The target is a PIN domain-containing protein from Bacillota.

Target sequence: MSGVLLDTNIAVDFLRSQRKSRPKNEKAVFDQQSAVTLIEQLIQDDRDILFSVVTLKELLQYPYISCEEEERINKILPMFSTVLPLDERIGRIAALYSRESAEYREKHIEDCYIAATAAAYRLPLYTKNPKDFEYVKDPSLNIVVPYDYRRANGI

Starting binder sequence: MSEELLKIIDTYMGIRAKLEKEAEEAKGDDKKSKEIKEIMYKVHKIFQKPYLKVYRKDYEELRQ

Predicted structure:
């Protein structure tokens, strides 16, 4: 059984699709429905859906997070996915990536750990923003962009 | 979110809570801990498709 590590931005789209409120615009509609379709496809293909604990931190870190949003994260996300912890091996890989890029030492710490998690578990990393991982010098890391509003709409 | 989706979530969360309690009680018994983990994985999978089926029905109704 194979798995897929989803980046935080896909988790956000999926969680937003589960809100009562209407999406703000066409891009929001596309992104949220694309996230649902991706989840459906992964389930249909019997693939495990995984997130880093770093994603959980990013979802919950807002000081004004509503009780409803926190409940969606704590109730819906566990139904569809497993959260992978950080450990020593992930830390050593993240250190290697950071040695090779000042960007990961100083700015994009969460992205560095998400990439290191994908590498440690040998998972493809699904993201909307492949530029977040452009400084990773690991040819074994498979980065996949599963949907893109601009490409779907000729922008 | 519809009452049907909320009921699916609540049922899943209730079953998961019971299994987590059983897993805690089985600490130190490797064989039983593995069996409970396998059951939790199967329960996890059972609710995914029913949830999405109801979600899609609700979404299509809202588009009207």
């Amino acid at each position: 059984m194979s798995g897929v590590l989803l980046d935080t931005n896909i988790a956000v789209d999926f969680l937003r699709s589960q809100r009562k409120s209407r999406p703000k615009n066409e891009k929001a509609v596309f992104d949220q429905q694309s996230a649902v379709t991706l989840i459906e496809q992964l389930i249909q293909d019997d693939r495990d859906i995984l997130f880093s604990v770093v994603t959980l931190k990013e979802l919950l870190q807002y000081p004004y997070i509503s009780c409803e949003e926190e409940e969606r994260i704590n109730k819906i996300l566990p139904m569809f996915s497993t959260v992978l912890p950080l450990d020593e091996r992930i830390g050593r890989i993240a250190a290697l990536y950071s040695r090779e890029s000042a960007e990961y030492r100083e700015k994009h710490i969460e992205d560095c750990y998400i990439a290191a998690t994908a590498a440690a578990y040998r998972l493809p990393l699904y993201t909307k923003n492949p530029k977040d991982f452009e400084y990773v010098k690991d040819p074994s890391l498979n980065i996949v962009v599963p949907y893109d509003y601009r490409r779907a709409n000729g922008i | 979110m519809s009452e049907e989706l909320l009921k699916i979530i609540d049922t899943y969360m209730g079953i998961r809570a019971k299994l987590e309690k059983e897993a805690e009680e089985a600490k130190g018994d490797d064989k039983k801990s593995k069996e409970i983990k396998e059951i939790m994985y199967k329960v996890h999978k059972i609710f995914q498709k029913p949830y999405l089926k109801v979600y899609r029905k609700d979404y299509e109704e809202l588009r009207q």

All structures here, and all verdicts on whether a mutation strengthens, weakens or maintains binding, are computed rather than measured.

The first step, Y59Q, leaves predicted binding about the same. Tyr59, on the binder's second helix, rests against target Gln33, whereas glutamine finds no lasting partner. Binder Tyr55 and Arg56 also lose their hydrogen bonds to Gln33, so these contacts appear dispensable. The starting design remains the running best.

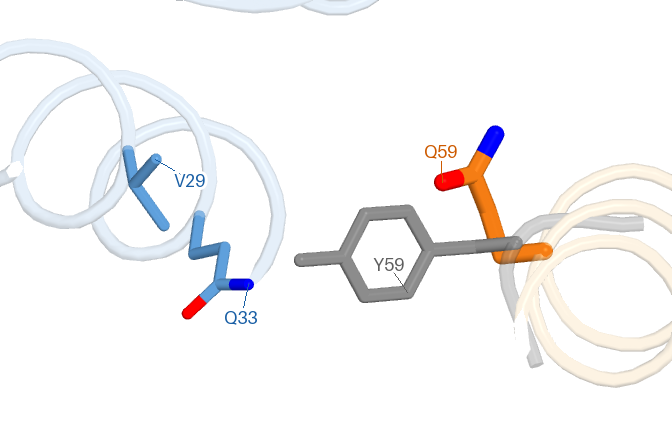
Y59Q is shown near target Val29 and Gln33, with the old side chain in gray, the new one in orange and target residues in blue. Only one of the repeated predictions is pictured each time, with dashes for its possible hydrogen bonds; only those that persist from model to model count as bonds in the text.

With I8R, predicted affinity falls sharply. Ile8, on the binder's first helix, only grazes target Met79, and the arginine variant cannot be placed reliably on the target. A long, charged side chain may be incompatible with a nonpolar setting or may disturb the binder's own fold, but there are no trustworthy new contacts to check. Isoleucine stays.

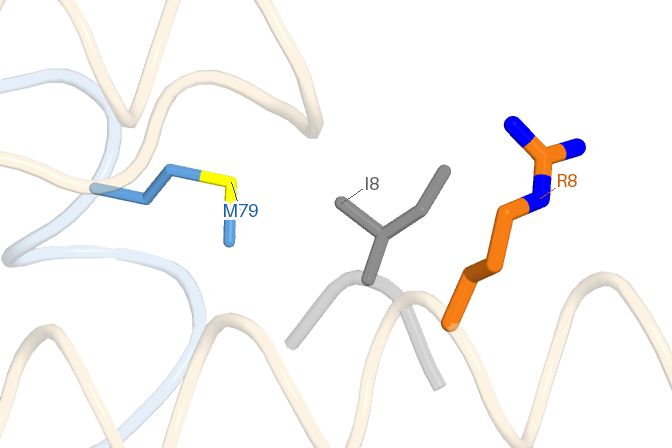
The I8R variant is overlaid on the earlier design's pose, beside target Met79.

M13Q is predicted to boost binding. Met13, on the binder's first helix, lies against target Lys75, while glutamine only brushes that residue and Asn74. Elsewhere, binder His44 gains a hydrogen bond to the target's Met79 backbone, and binder Tyr41 and Leu52 gain packing against target Asp48 and Ile39, respectively. Other contacts disappear, including the hydrogen bond from binder Tyr12 to the target's Pro78 backbone. The benefit may come from this resettling, since the local contacts do not explain it. This variant becomes the running best.

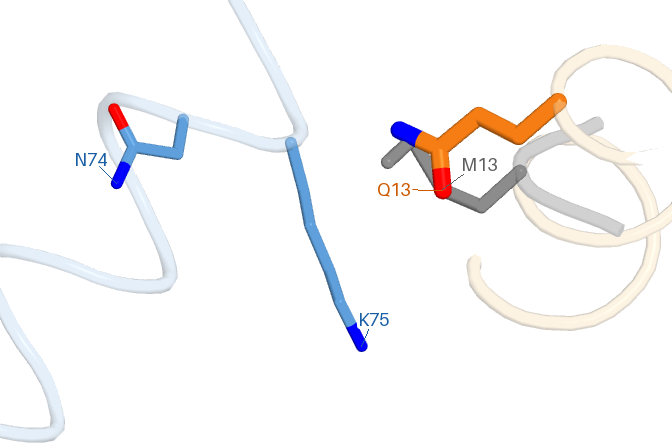
M13Q is shown with target Asn74 and Lys75.

Q48M ranks far lower and is dropped. On the binder's second helix, both side chains pack against target Ile43 and Phe80, while contacts shift along the first helix and binder Leu52 loses target Ile39. These changes do not readily account for so large a fall. The polar amide may matter: in the starting design it hydrogen-bonds to the target's Met79 backbone, although that bond is not seen in the running best.

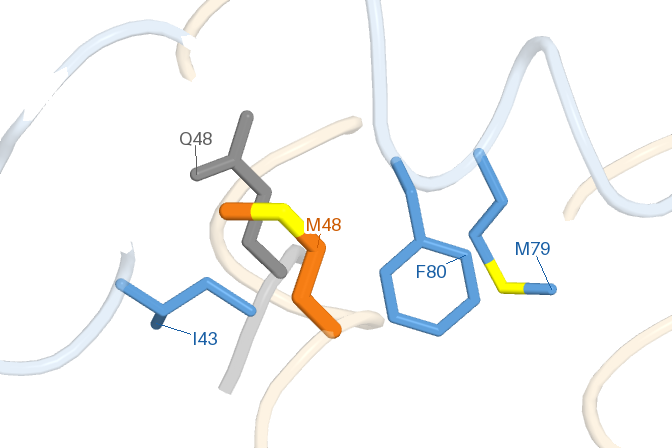
Q48M appears among target Ile43, Met79 and Phe80.

The next mutation, Y41R, is expected to hurt. Tyr41, on the binder's second helix, both hydrogen-bonds to target Asp48 and packs against it. Arginine substitutes a salt bridge, and binder His44 loses its packing with target Ser81. An exposed charge pair competes with water and may be worth less than a well-seated ring, so the trade is plausibly a poor one. Tyrosine is retained.

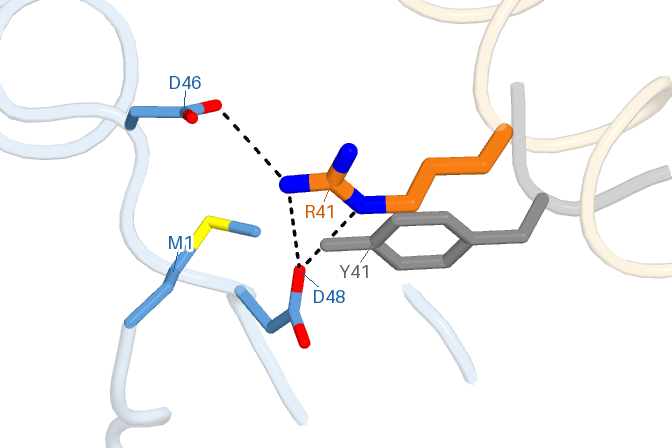
Y41R is drawn with target Met1, Asp46 and Asp48.

Predicted affinity rises with L52I. Leu52, on the binder's second helix, sits against target Phe14, Ile39, Glu40 and Ile43, and isoleucine keeps all but Ile39. New packing appears nearby, pairing binder Lys45, Tyr51 and Tyr59 with target Asp46, Phe80 and Val36, respectively. Isoleucine is the same size as leucine but branches closer to the backbone, which may let the helix sit more snugly. L52I joins M13Q in the running best.

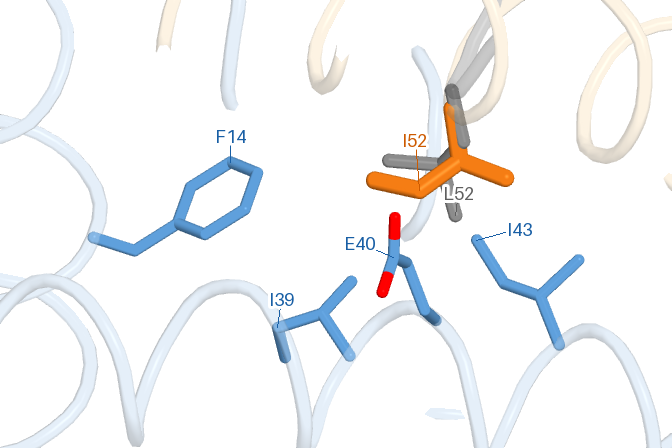
L52I is shown against target Phe14, Ile39, Glu40 and Ile43.

L6A makes little difference to predicted binding and is not kept. Leu6, on the binder's first helix, only skims target Lys75, and alanine has no stable target contact. Such a marginal touch apparently contributes little.

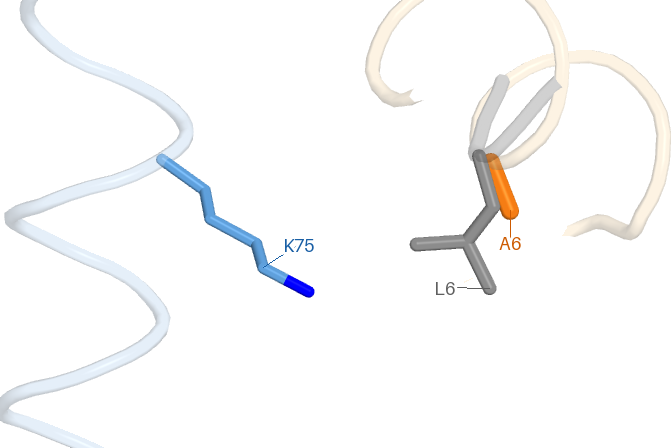
L6A appears beside target Lys75.

After Y51F, predicted binding is stronger. Tyr51, on the binder's second helix, packs against target Met79 and Phe80; phenylalanine keeps both and adds Phe14. Contact with target Val36 meanwhile passes from binder Tyr59 to Arg56. The tyrosine hydroxyl has no hydrogen bond to the target going into this step, so removing it probably suits this hydrophobic patch, where burying an unpaired polar group would be costly. The running best now carries M13Q/Y51F/L52I.

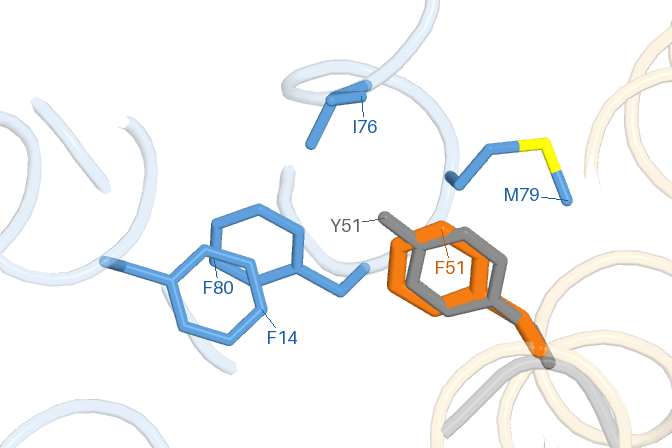
Y51F is drawn among target Phe14, Ile76, Met79 and Phe80.

I8V ranks about level with the running best and is set aside. Like isoleucine, valine makes only glancing contact with target Met79. Compared with the arginine result, this suggests that the position can lose a little bulk if it stays nonpolar.

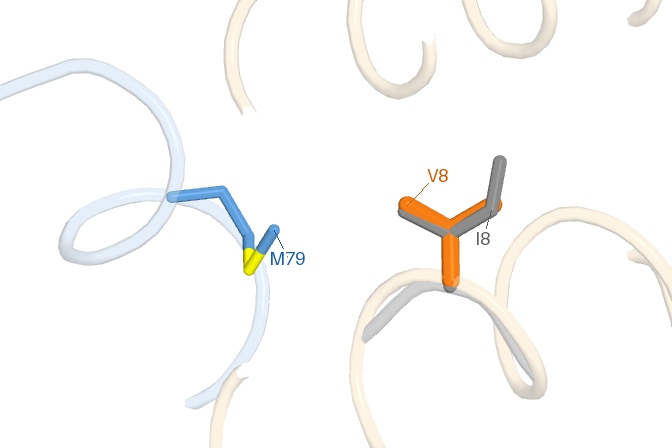
I8V is shown next to target Met79.

Predicted affinity holds steady with I9M. Ile9, on the binder's first helix, contacts target Lys75 and Met79, and the longer methionine also reaches Ile76. Binder Met1 loses its contact with target Lys75, however, perhaps offsetting the gain. The running best is unchanged.

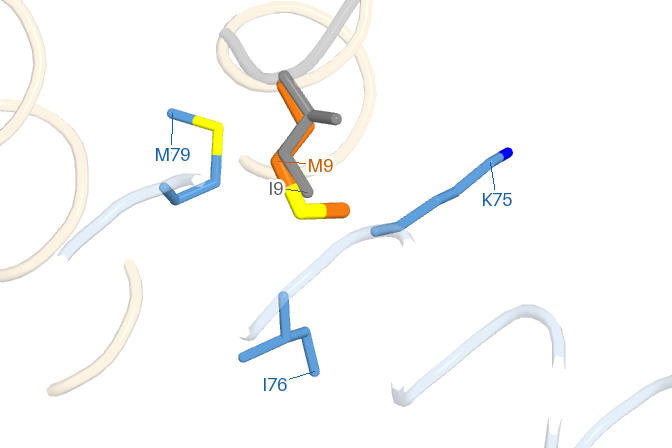
I9M appears with target Lys75, Ile76 and Met79.

I52Y is predicted to diminish binding. In the running best, binder Ile52 touches target Phe14, Ile39, Glu40 and Ile43. Tyrosine keeps these, adding packing against target Val36 and a hydrogen bond to its backbone. Yet binder Phe51 loses target Phe14, and binder Lys45 loses its hydrogen bond to the target's Arg47 backbone. The large ring may win its own contacts at its neighbors' expense, and isoleucine stays.

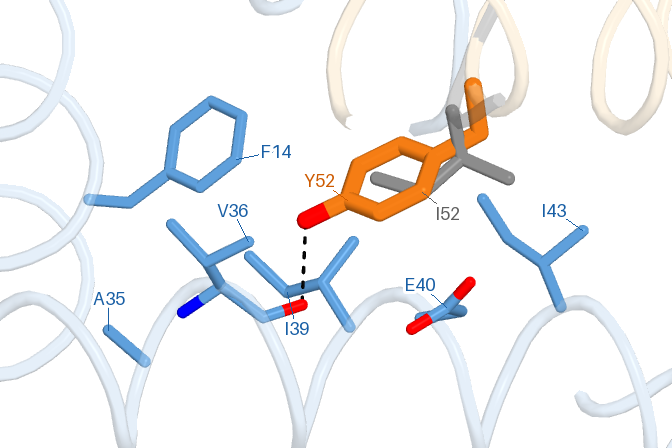
I52Y is shown with target Phe14, Ala35, Val36, Ile39, Glu40 and Ile43.

E22A is expected neither to help nor to hurt. Neither glutamate nor alanine at this first-helix position has a persistent contact with the target, which fits the neutral result. The mutation is not carried forward.

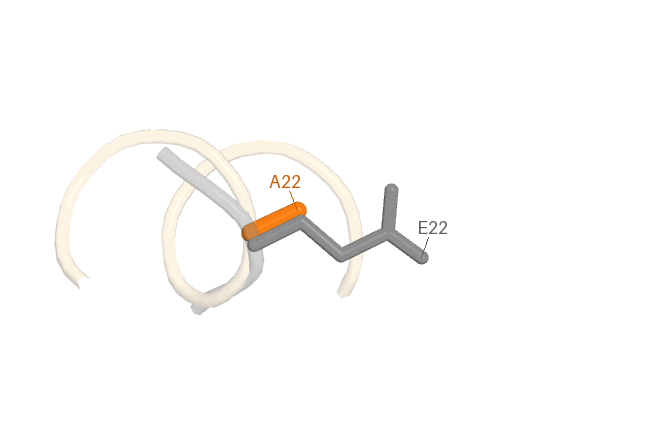
E22A is shown with no target residue near enough to draw.

With I8M, predicted binding is essentially unchanged. Methionine turns isoleucine's light touch on target Met79 into real packing, and binder Phe47 closes in on the same residue, but binder His44 loses its hydrogen bond to that residue's backbone. Another nonpolar side chain thus seems tolerated without being an advantage, and the binder keeps Ile8.

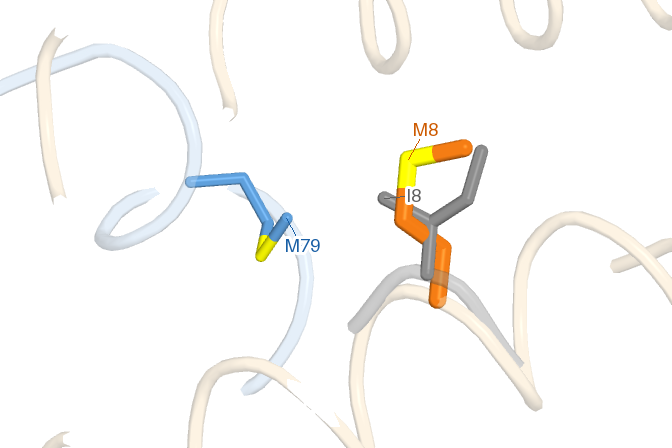
I8M is drawn beside target Met79.

D58L ranks about the same and is not adopted. Aspartate and leucine at this second-helix position both just brush target Gln18. With so little contact, exchanging a charge for a hydrophobic group seems to matter little.

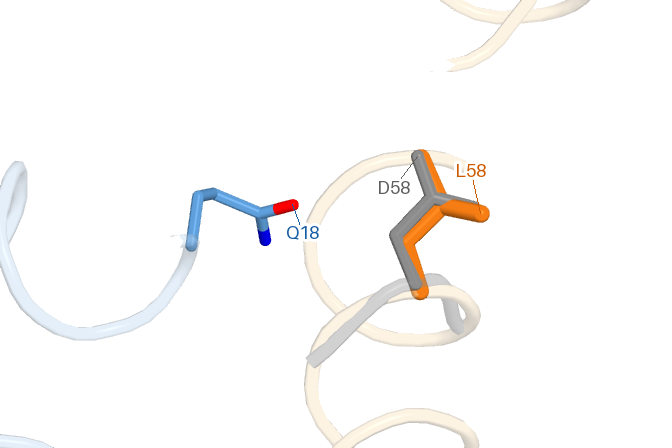
D58L appears near target Gln18.

Q13M, which restores the starting residue, hardly moves predicted affinity. Binder Gln13 now lies at the edge of target Pro78, and methionine packs against it more fully. The earlier advantage of glutamine therefore seems to depend on the surrounding design, which has since changed at positions 51 and 52. Glutamine remains in place.

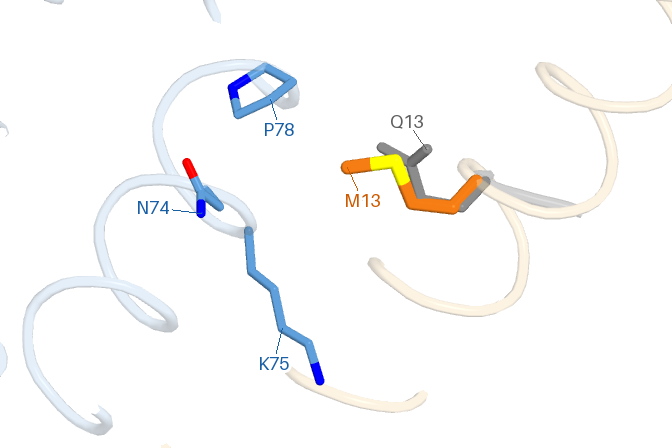
Q13M is shown with target Asn74, Lys75 and Pro78.

Predicted binding is no stronger or weaker with F47W. Phe47, on the binder's second helix, scarcely reaches target Met79, and the larger tryptophan does no more. The added ring area apparently goes unused by the target, and phenylalanine is kept.

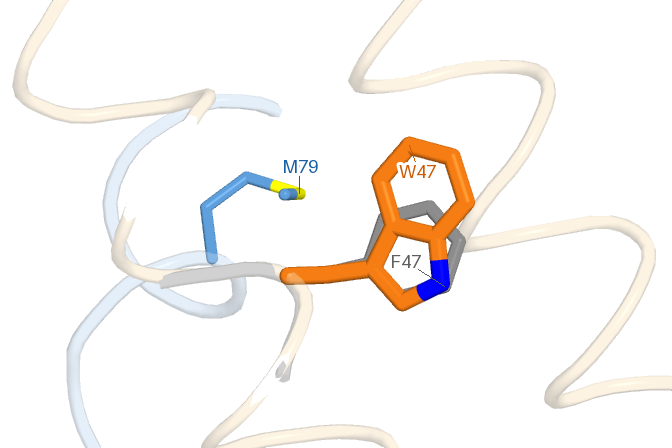
F47W is drawn next to target Met79.

Y55I ranks on a par with the running best. Tyr55, on the binder's second helix, packs against target Phe14, Gln18 and Ile76, and hydrogen-bonds to target Ser17 and the Phe14 backbone. Isoleucine gives up those bonds and the Ile76 contact, but retains the other packing and a hydrogen bond from its own backbone to Gln18. Binder Phe51 picks up target Ile76, which may compensate. Packing seems to matter more here than the hydroxyl, and the mutation is not retained.

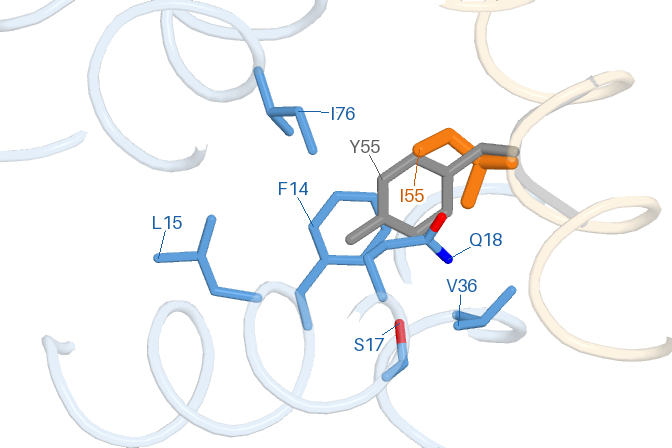
Y55I appears among target Phe14, Leu15, Ser17, Gln18, Val36 and Ile76.

The best design overall is M13Q/Y51F/L52I, which ranks far higher than the start and has a confidently predicted interface.

Its sequence is: MSEELLKIIDTYQGIRAKLEKEAEEAKGDDKKSKEIKEIMYKVHKIFQKPFIKVYRKDYEELRQ

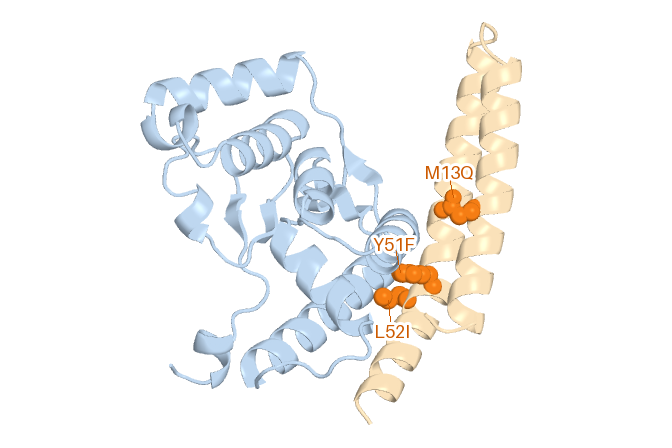
The whole final complex shows the target in pale blue and the binder in pale orange, with side chains that differ from the start as orange spheres.

Against this target, the predictions favor a binder whose second helix covers the hydrophobic surface formed by target Phe14, Ile39, Ile43, Met79 and Phe80. Binder position 51 does best with an aromatic ring lacking a hydroxyl, and position 52 with compact, branched isoleucine. Polar groups flank this pair: binder position 48 strongly prefers glutamine to methionine, and position 41 prefers a tyrosine that both packs against and hydrogen-bonds to target Asp48. In the final model, binder His44 bonds to the target backbone at Pro78 and Met79, binder Lys45 pairs with target Asp46 and Asp48, and binder Arg56 pairs with target Glu40, though no step tests these binder residues directly.

On the binder's first helix, the predictions favor a nonpolar residue at position 8, while glutamine's advantage at 13 depends on context. Binder positions 6, 9, 22, 47, 55, 58 and 59 accept the substitutions tried without clear gain. The changes to avoid are arginine at 8 or 41, methionine at 48 and a bulky tyrosine at 52, even where they offer a new salt bridge or additional contacts.